Mutations in a nanobody designed against FmdE

The target was FmdE (molybdenum formylmethanofuran dehydrogenase operon) from Intestinibacter, possibly a single domain of it.

Target sequence: MKFDKELWEKVTEFHGHKCPGIAMGFKMCEAVVLEMDVNTLEDEVICISENKTCPVDAVRFIFGCTEDNQKLEIRPSDNLAFSFFNKVNGEKLKVQLRELNKDKKMDKNECMNYILNANPFDLVVFSEPVFGF

Starting nanobody, numbered sequentially along the chain: QVQLQESGGGLVQAGGSLRLSCAASGRTFSLYNIGWFRQAPGKEREFVTAIIAIDGSTNYADSVKGRFTISRDNAKNTAYLQMNSLKPEDTAVYYCAGQRSTSDLKEEYFLYWGQGTQVTVSS

In silico complex, binder last:
């Protein structure tokens, strides 16, 4: 899966608009795909999300993880974090958005473009999932 | 996945030296910050040192500054911990750990871990 302008447009069409929140989710998913082997037609991935707002729609679109298909569970916390498990190869990780300097005076478009242009590994940290799968 | 394996531990007299190695397999080693952590019996695991992938900068716990040196050889997918002037309080299991592209060196942000190598410093 290539995280390019075409995928970004599809994700934002799914979400319904462009915003910093969906951009954060998009970049977090990019980081996961680059670090975890999830890029096959036969992968079965589940997600536990600590976020329930805009970012999680990137997970729904990109990984096909939804509450309806039992591949997404929301367990809210103060963190913007997703825990992924690949049932095919046993790989797992938690991705969390780093504390970014949000005191900069950026409008929503500037913030979104900063996020989209960042190296995904500069935006996130990885850790061991705290949830059982 | 990345797998990490430590080697070079053992028994050494106080004032002596050891060199630990951390060999990586699977993914490209040069993309990862490499840290060393240690756990003495009955204590929490603690940070010792790290080397940052992007610029090669190093960080050391105060207790080891001037005695320990971290280095890496990206061509060999290996990091090294040179431990000099060893003290009995350096006795611990030493773990190599890896993280991708962050400057936050908290233990919880190291995703990949070796199984550890014992270092014992006798008085």
């Amino acid at each position: 899966m290539k995280f390019d302008k075409e995928l970004w447009e599809k994700v934002t069409e799914f979400h319904g608009h462009k915003c910093p929140g969906i951009a954060m989710g998009f970049k977090m998913c990019e980081a996961v795909v680059l670090e975890m082997d999830v890029n096959t037609l036969e992968d079965e991935v589940i997600c536990i999300s600590e976020n329930k707002t805009c970012p999680v729609d990137a997970v729904r679109f990109i990984f096909g993880c939804t509450e309806d298909n039992q591949k997404l569970e929301i367990r809210p916390s103060d963190n913007l974090a997703f825990s992924f498990f690949n049932k095919v190869n046993g790989e797992k990780l938690k991705v969390q958005l780093r504390e970014l300097n949000k005191d900069k005076k950026m409008d929503k478009n500037e913030c979104m473009n900063y996020i989209l242009n960042a190296n995904p590994f500069d935006l996130v940290v990885f850790s061991e999932p705290v949830f059982g799968f | 996945q990345v797998q990490l394996q430590e080697s070079g531990g053992g028994l050494v007299q106080a004032g002596g030296s050891l060199r630990l190695s951390c060999a990586a397999s699977g993914r490209t080693f040069s993309l990862y910050n490499i840290g060393w952590f240690r756990q003495a019996p009955g204590k929490e695991r603690e940070f010792v040192t790290a080397i940052i992938a992007i610029d090669g900068s190093t960080n050391y716990a105060d207790s080891v500054k001037g005695r320990f040196t971290i280095s890496r050889d990206n061509a060999k997918n290996t990091a090294y911990l040179q431990m000099n002037s060893l003290k009995p309080e350096d006795t611990a299991v030493y773990y190599c750990a890896g993280q991708r592209s962050t400057s936050d060196l908290k233990e919880e942000y190291f995703l990949y871990w070796g199984q550890g190598t014992q270092v014992t410093v006798s008085s």

None of these nanobodies was made or assayed, so every structure and binding effect described here is computed.

The first step, p.Arg27Gly with p.Ser101Arg, gave a large predicted loss. In CDR1, Arg27 had hydrogen-bonded to the backbone of the target's Leu34 and Glu35 and rested against Glu35, while Ser101 in CDR3 only grazed the target's Phe121. The variant could not be placed reliably on the target. Glycine has no side chain to supply those bonds, and arginine may have been too bulky at 101, so either mutation could have been responsible.

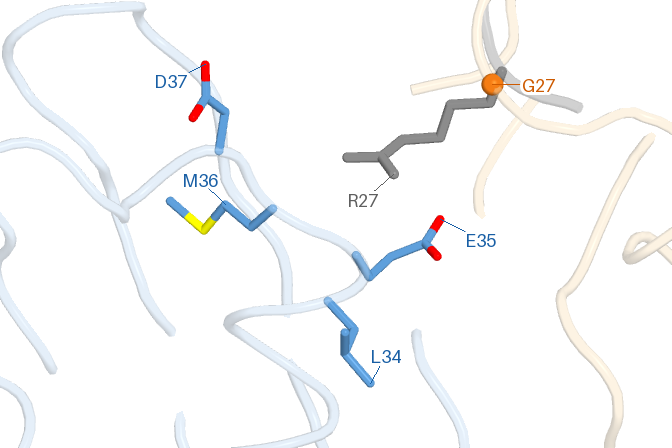
p.Arg27Gly overlaid on the baseline pose, with the old side chain gray, the new residue orange and the target's Leu34, Glu35, Met36 and Asp37 blue. These views use one predicted model apiece and draw its polar contacts as dashes; the text goes by what most predictions agree on, which may be fewer bonds.

The CDR3 pair p.Arg100Lys and p.Tyr112Val was computed to be strongly unfavorable. Arg100 had formed a salt bridge with the target's Glu35 and lain against Phe121 and Phe126, and Tyr112 had both touched and hydrogen-bonded to the same glutamate. No dependable binding position emerged. Lysine keeps the charge but lacks arginine's flat, multi-donor tip, and valine has no side-chain donor, so both may have loosened the hold on Glu35.

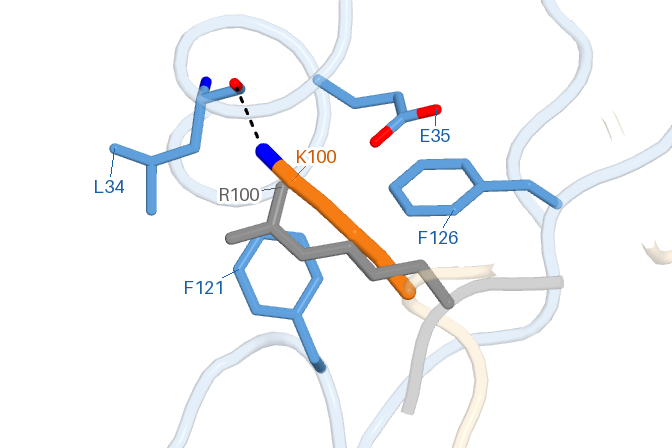
p.Arg100Lys beside the target's Leu34, Glu35, Phe121 and Phe126.

Combining p.Thr102Tyr and p.Leu111His in CDR3 produced a large predicted loss. Leu111 had sat against the target's Leu93 and Ser127, whereas Thr102 made only glancing contact with Arg98, Phe121 and Val125. The variant's placement was too uncertain to assign new contacts. A polar histidine may have suited Leu93 poorly, or tyrosine may have crowded the space around 102.

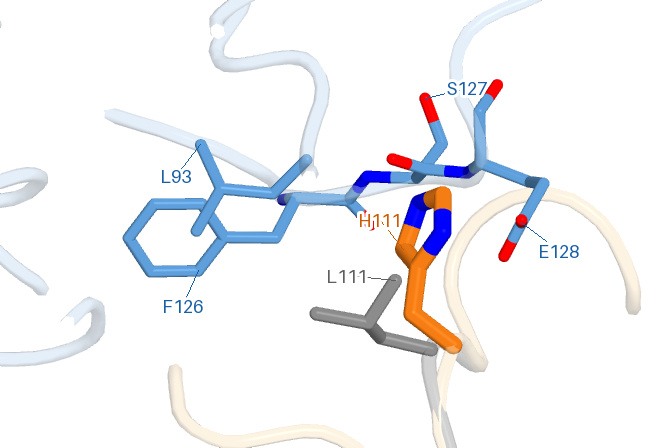
p.Leu111His overlaid on the baseline pose, near the target's Leu93, Phe126, Ser127 and Glu128.

On its own, p.Tyr112Gln was computed to be highly unfavorable. It removed the ring and hydroxyl that had met the target's Glu35, and the complex was no longer modelled with confidence. Glutamine can also donate hydrogen bonds, which suggested that, in the starting design, a donor was not enough without tyrosine's reach or shape.

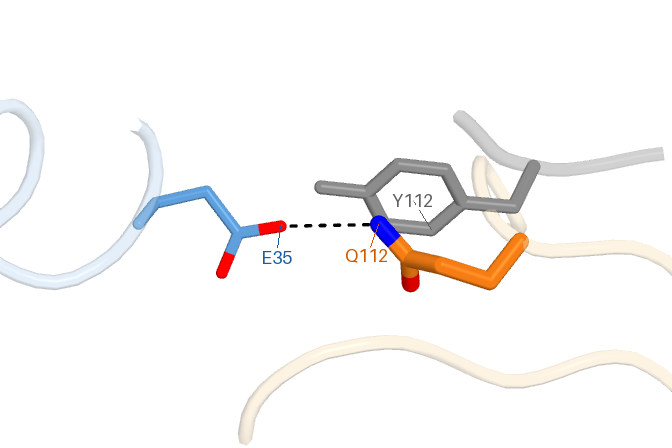
p.Tyr112Gln next to the target's Glu35.

For p.Phe110Leu with p.Tyr112Phe, the result was a large predicted loss. Phe110 in CDR3 had no persistent contact with the target, and phenylalanine at 112 kept the ring but lacked the hydroxyl that bonded to Glu35. The variant found no convincing pose. The missing bond was a plausible cause, although Leu110 might also have altered the loop's shape.

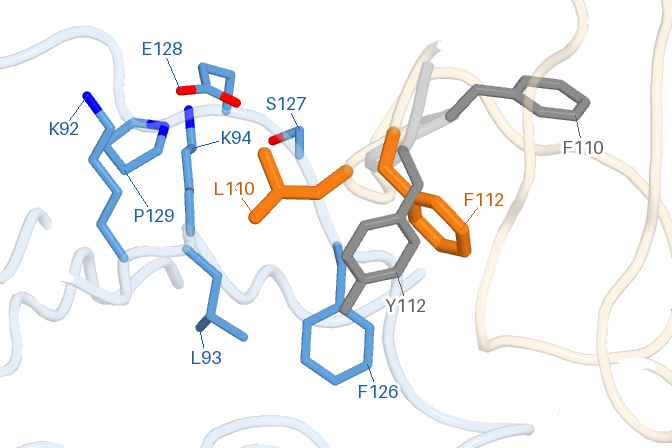
p.Tyr112Phe and p.Phe110Leu overlaid on the baseline pose, with the target's Lys92 to Lys94 and Phe126 to Pro129.

The triple mutation p.Arg100Tyr, p.Phe110Tyr and p.Tyr112His was computed to be very unfavorable. It replaced both CDR3 partners of the target's Glu35, along with the non-contacting Phe110, and left the binding position unresolved. Tyrosine at 100 could in principle lie against the target's phenylalanines but cannot form a salt bridge, and histidine is shorter than the tyrosine it replaced.

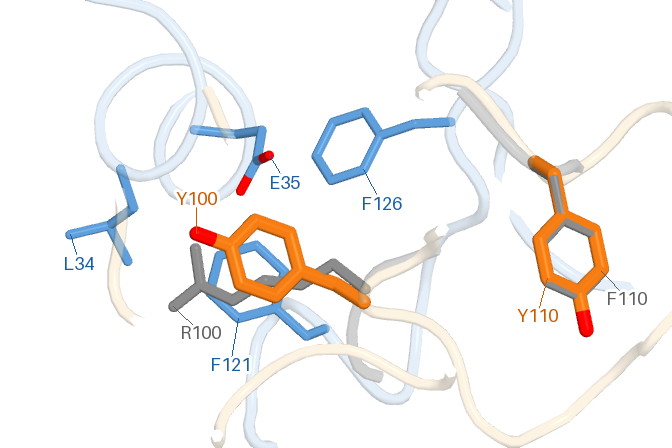
p.Arg100Tyr and p.Phe110Tyr overlaid on the baseline pose, near the target's Leu34, Glu35, Phe121 and Phe126.

A large predicted loss followed from p.Tyr112Asn alone. Where tyrosine had touched and bonded to the target's Glu35, asparagine yielded no trustworthy complex. As with glutamine, an amide apparently could not stand in for tyrosine while the rest of the starting design stayed the same.

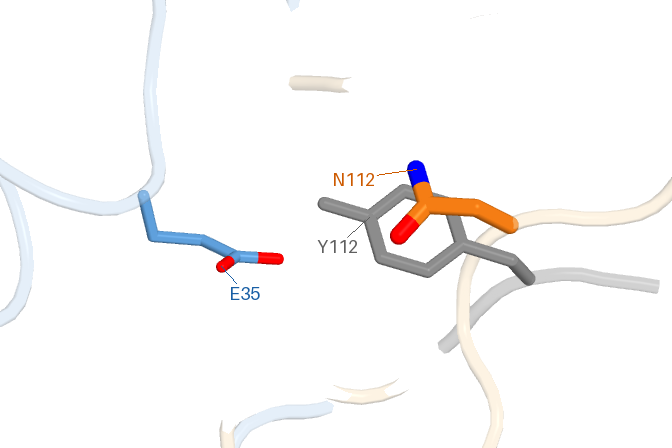
p.Tyr112Asn next to the target's Glu35.

Together, p.Arg100Trp and p.Thr102Glu were computed to be unfavorable. The nanobody adopted a different pose, in which Trp100 hydrogen-bonded to the target's Glu30 and touched Glu30, Leu34, Ala118, Asn119 and Pro120, in place of arginine's contacts with Glu35, Phe121 and Phe126. Glu102 ended up near the target's Asp4, two negative charges side by side. The new tryptophan contacts apparently did not make up for this repulsion and the lost salt bridge.

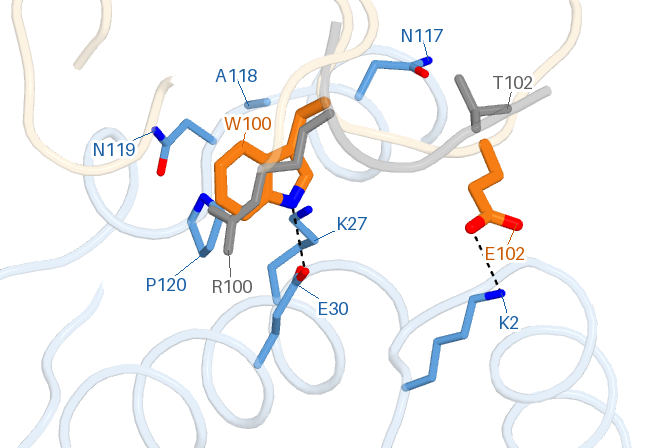
p.Arg100Trp and p.Thr102Glu, with the old binder overlaid on the new pose, near target residues including Glu30, Ala118, Asn119 and Pro120.

The CDR3 set p.Ser103Gln, p.Leu111Ile and p.Tyr112Ser brought a predicted gain and became the baseline. Ser103 had only brushed the target's Arg98, but the longer Gln103 lay against Val125 and Phe126 and hydrogen-bonded to the Phe126 backbone. Ile111 kept leucine's contacts with Leu93 and Ser127 and added Glu35 and Phe126. Ser112 had no lasting contact, while the nanobody's framework residue Gln1 now touched Glu35, formed a backbone-to-backbone hydrogen bond with it, and bonded to the target's Lys92 backbone. These additions probably offset the removal of Tyr112, though no single mutation could be credited.

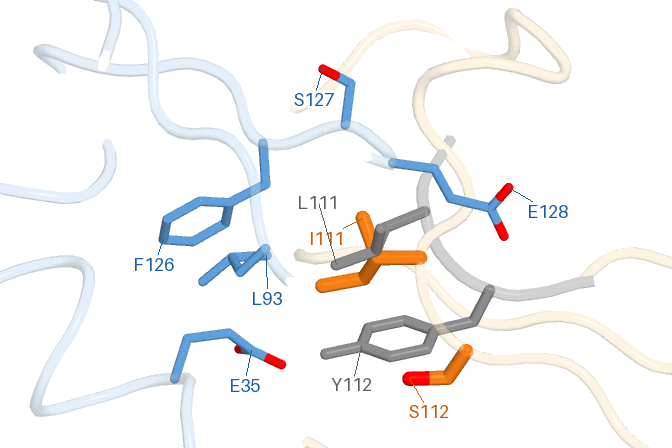
p.Leu111Ile and p.Tyr112Ser with the target's Glu35, Leu93, Phe126, Ser127 and Glu128.

Against this baseline, p.Arg100Met with p.Ile111Asn was computed to be strongly unfavorable. Met100 still lay against the target's Phe121 and Phe126 but had no salt bridge to Glu35. Asn111 hydrogen-bonded to Glu35 and retained Leu93 and Ser127, yet lost Phe126, and the nanobody's Thr102 no longer rested on Phe121. A neutral hydrogen bond seemed a poor exchange for a charge pair and hydrophobic contact.

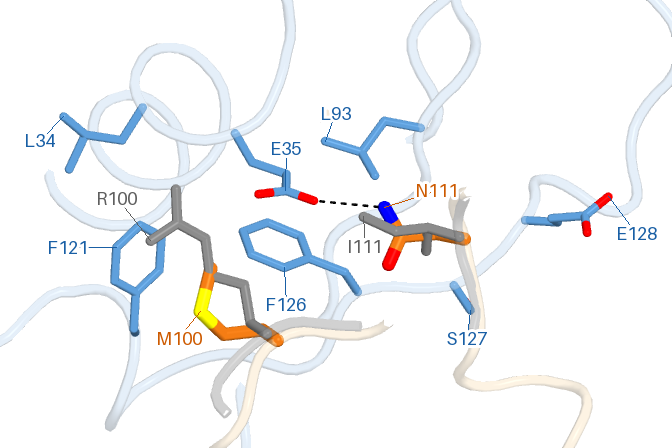
p.Ile111Asn and p.Arg100Met among target residues including Glu35, Leu93, Phe121, Phe126 and Ser127.

In CDR1, p.Leu31Asp gave a predicted gain and was carried forward. Neither leucine nor aspartate was in consistent contact with the target, so the contacts did not explain the result. An indirect effect on the loop holding Arg27 and Tyr32 was one possibility.

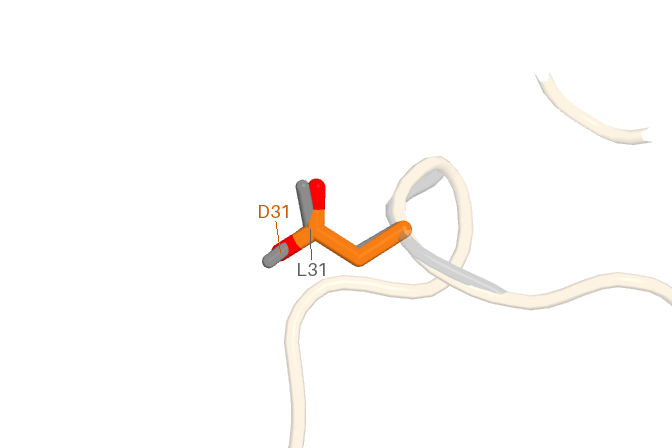
p.Leu31Asp, with no target residue close enough to be drawn.

Introducing p.Arg100Ser, p.Thr102Ala and p.Tyr109Phe led to a large predicted loss. In the baseline, Arg100 paired with the target's Glu35, and Tyr109 lay on Val125 and Ser127. Thr102 touched Phe121, hydrogen-bonded to its backbone, and used its own backbone to bond to Arg98. The variant had no reliable placement. Shortening both 100 and 102 probably stripped much of the contact around Phe121 as well as the salt bridge.

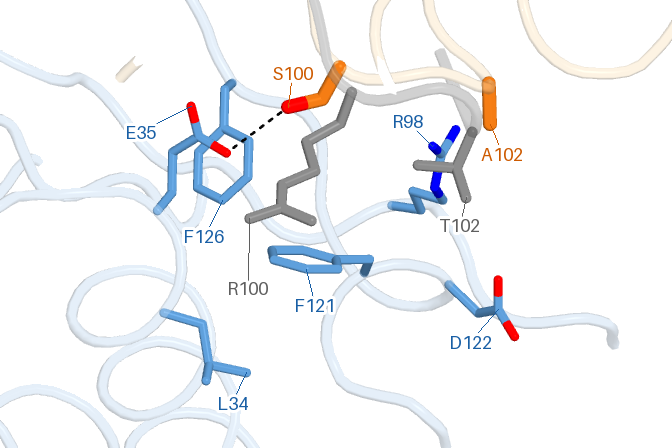
p.Arg100Ser and p.Thr102Ala near target residues including Glu35, Arg98, Phe121 and Phe126.

The pairing of p.Ile34Met in CDR1 and p.Ile52Arg in CDR2 was computed to be favorable, and both joined the baseline. Neither position held a steady contact with the target before or after, leaving the gain unexplained by the interface. Changes in loop support or overall charge could have contributed.

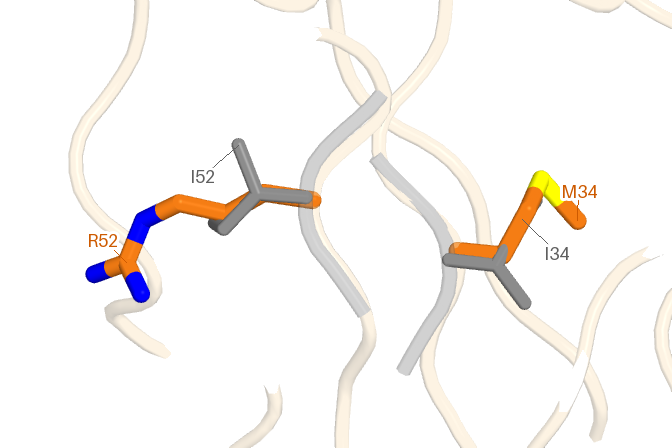
p.Ile34Met and p.Ile52Arg, with no target residue near enough to be shown.

With p.Tyr109Phe and p.Ser112Ala came a predicted loss. Phe109 stayed on the target's Val125 but no longer reached Ser127, and Ala112 gave up serine's faint contact with Glu35. The nanobody's Arg27 also lost its hydrogen bond to the target's Leu34 backbone. Each mutation removed only a hydroxyl, suggesting that at least one of these groups helped seat the nanobody.

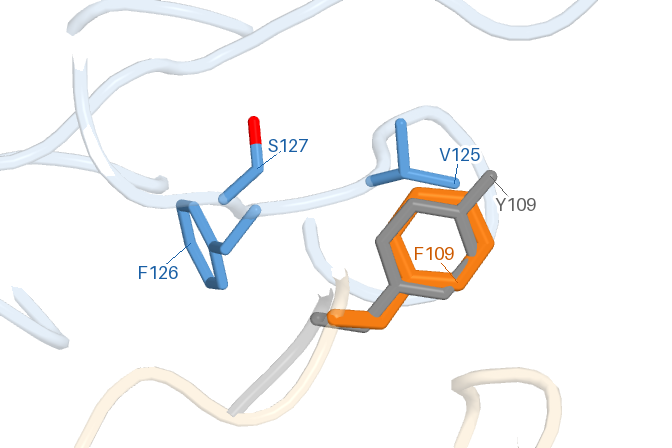
p.Tyr109Phe beside the target's Val125, Phe126 and Ser127.

The combination of p.Tyr32Leu and p.Tyr109Ser was computed to be highly unfavorable. Tyr32 in CDR1 had touched and hydrogen-bonded to the target's Glu35, and Tyr109 had covered Val125 and Ser127. The model settled on no credible pose. Leucine cannot supply that bond and serine is much smaller than tyrosine, so two parts of the interface were probably weakened at once.

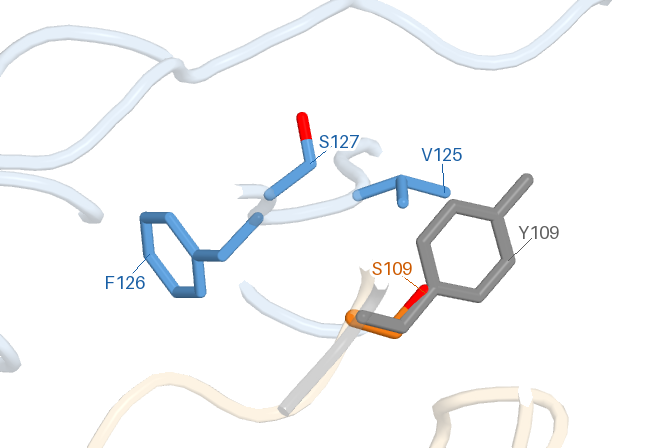
p.Tyr109Ser overlaid on the baseline pose, beside the target's Val125, Phe126 and Ser127.

The best design overall carried p.Leu31Asp, p.Ile34Met, p.Ile52Arg, p.Ser103Gln, p.Leu111Ile and p.Tyr112Ser. It showed a large predicted gain over the start, with a confidently modelled interface.

Final nanobody sequence: QVQLQESGGGLVQAGGSLRLSCAASGRTFSDYNMGWFRQAPGKEREFVTAIRAIDGSTNYADSVKGRFTISRDNAKNTAYLQMNSLKPEDTAVYYCAGQRSTQDLKEEYFISWGQGTQVTVSS

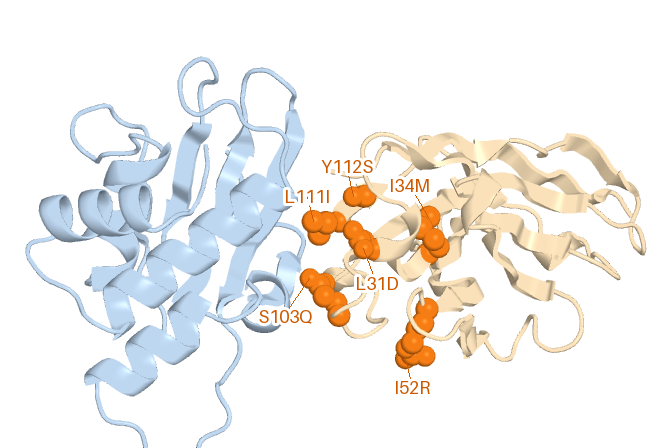
The whole final complex, with the target pale blue, the nanobody pale orange and the side chains that differ from the start as orange spheres.

Overall, the predictions favored a binder that surrounded the target's helical Glu35, with a salt bridge from Arg100, a hydrogen bond from Tyr32, and backbone-directed bonds from Arg27 and Gln1. Arg27 also paired with the target's Asp37 in the final model. Along the neighboring surface, they favored a small polar Thr102 at Phe121, a longer amide at 103 reaching the Phe126 backbone, tyrosine at 109 over Val125 and Ser127, and an aliphatic residue at 111 against Leu93 and Phe126. The nanobody's Glu108 added a backbone bond to the target's Glu128, and Asp31, Met34 and Arg52 were worth keeping despite lying outside the contacts.

The predictions argued against replacing Arg100, putting polar residues at 111, or exchanging the tyrosines at 32 and 109, although all of these were tried only alongside other mutations. Giving up Tyr112 was tolerated only when serine arrived with Gln103 and Ile111, so the predictions favored removing a partner of Glu35 only when other contacts took its place.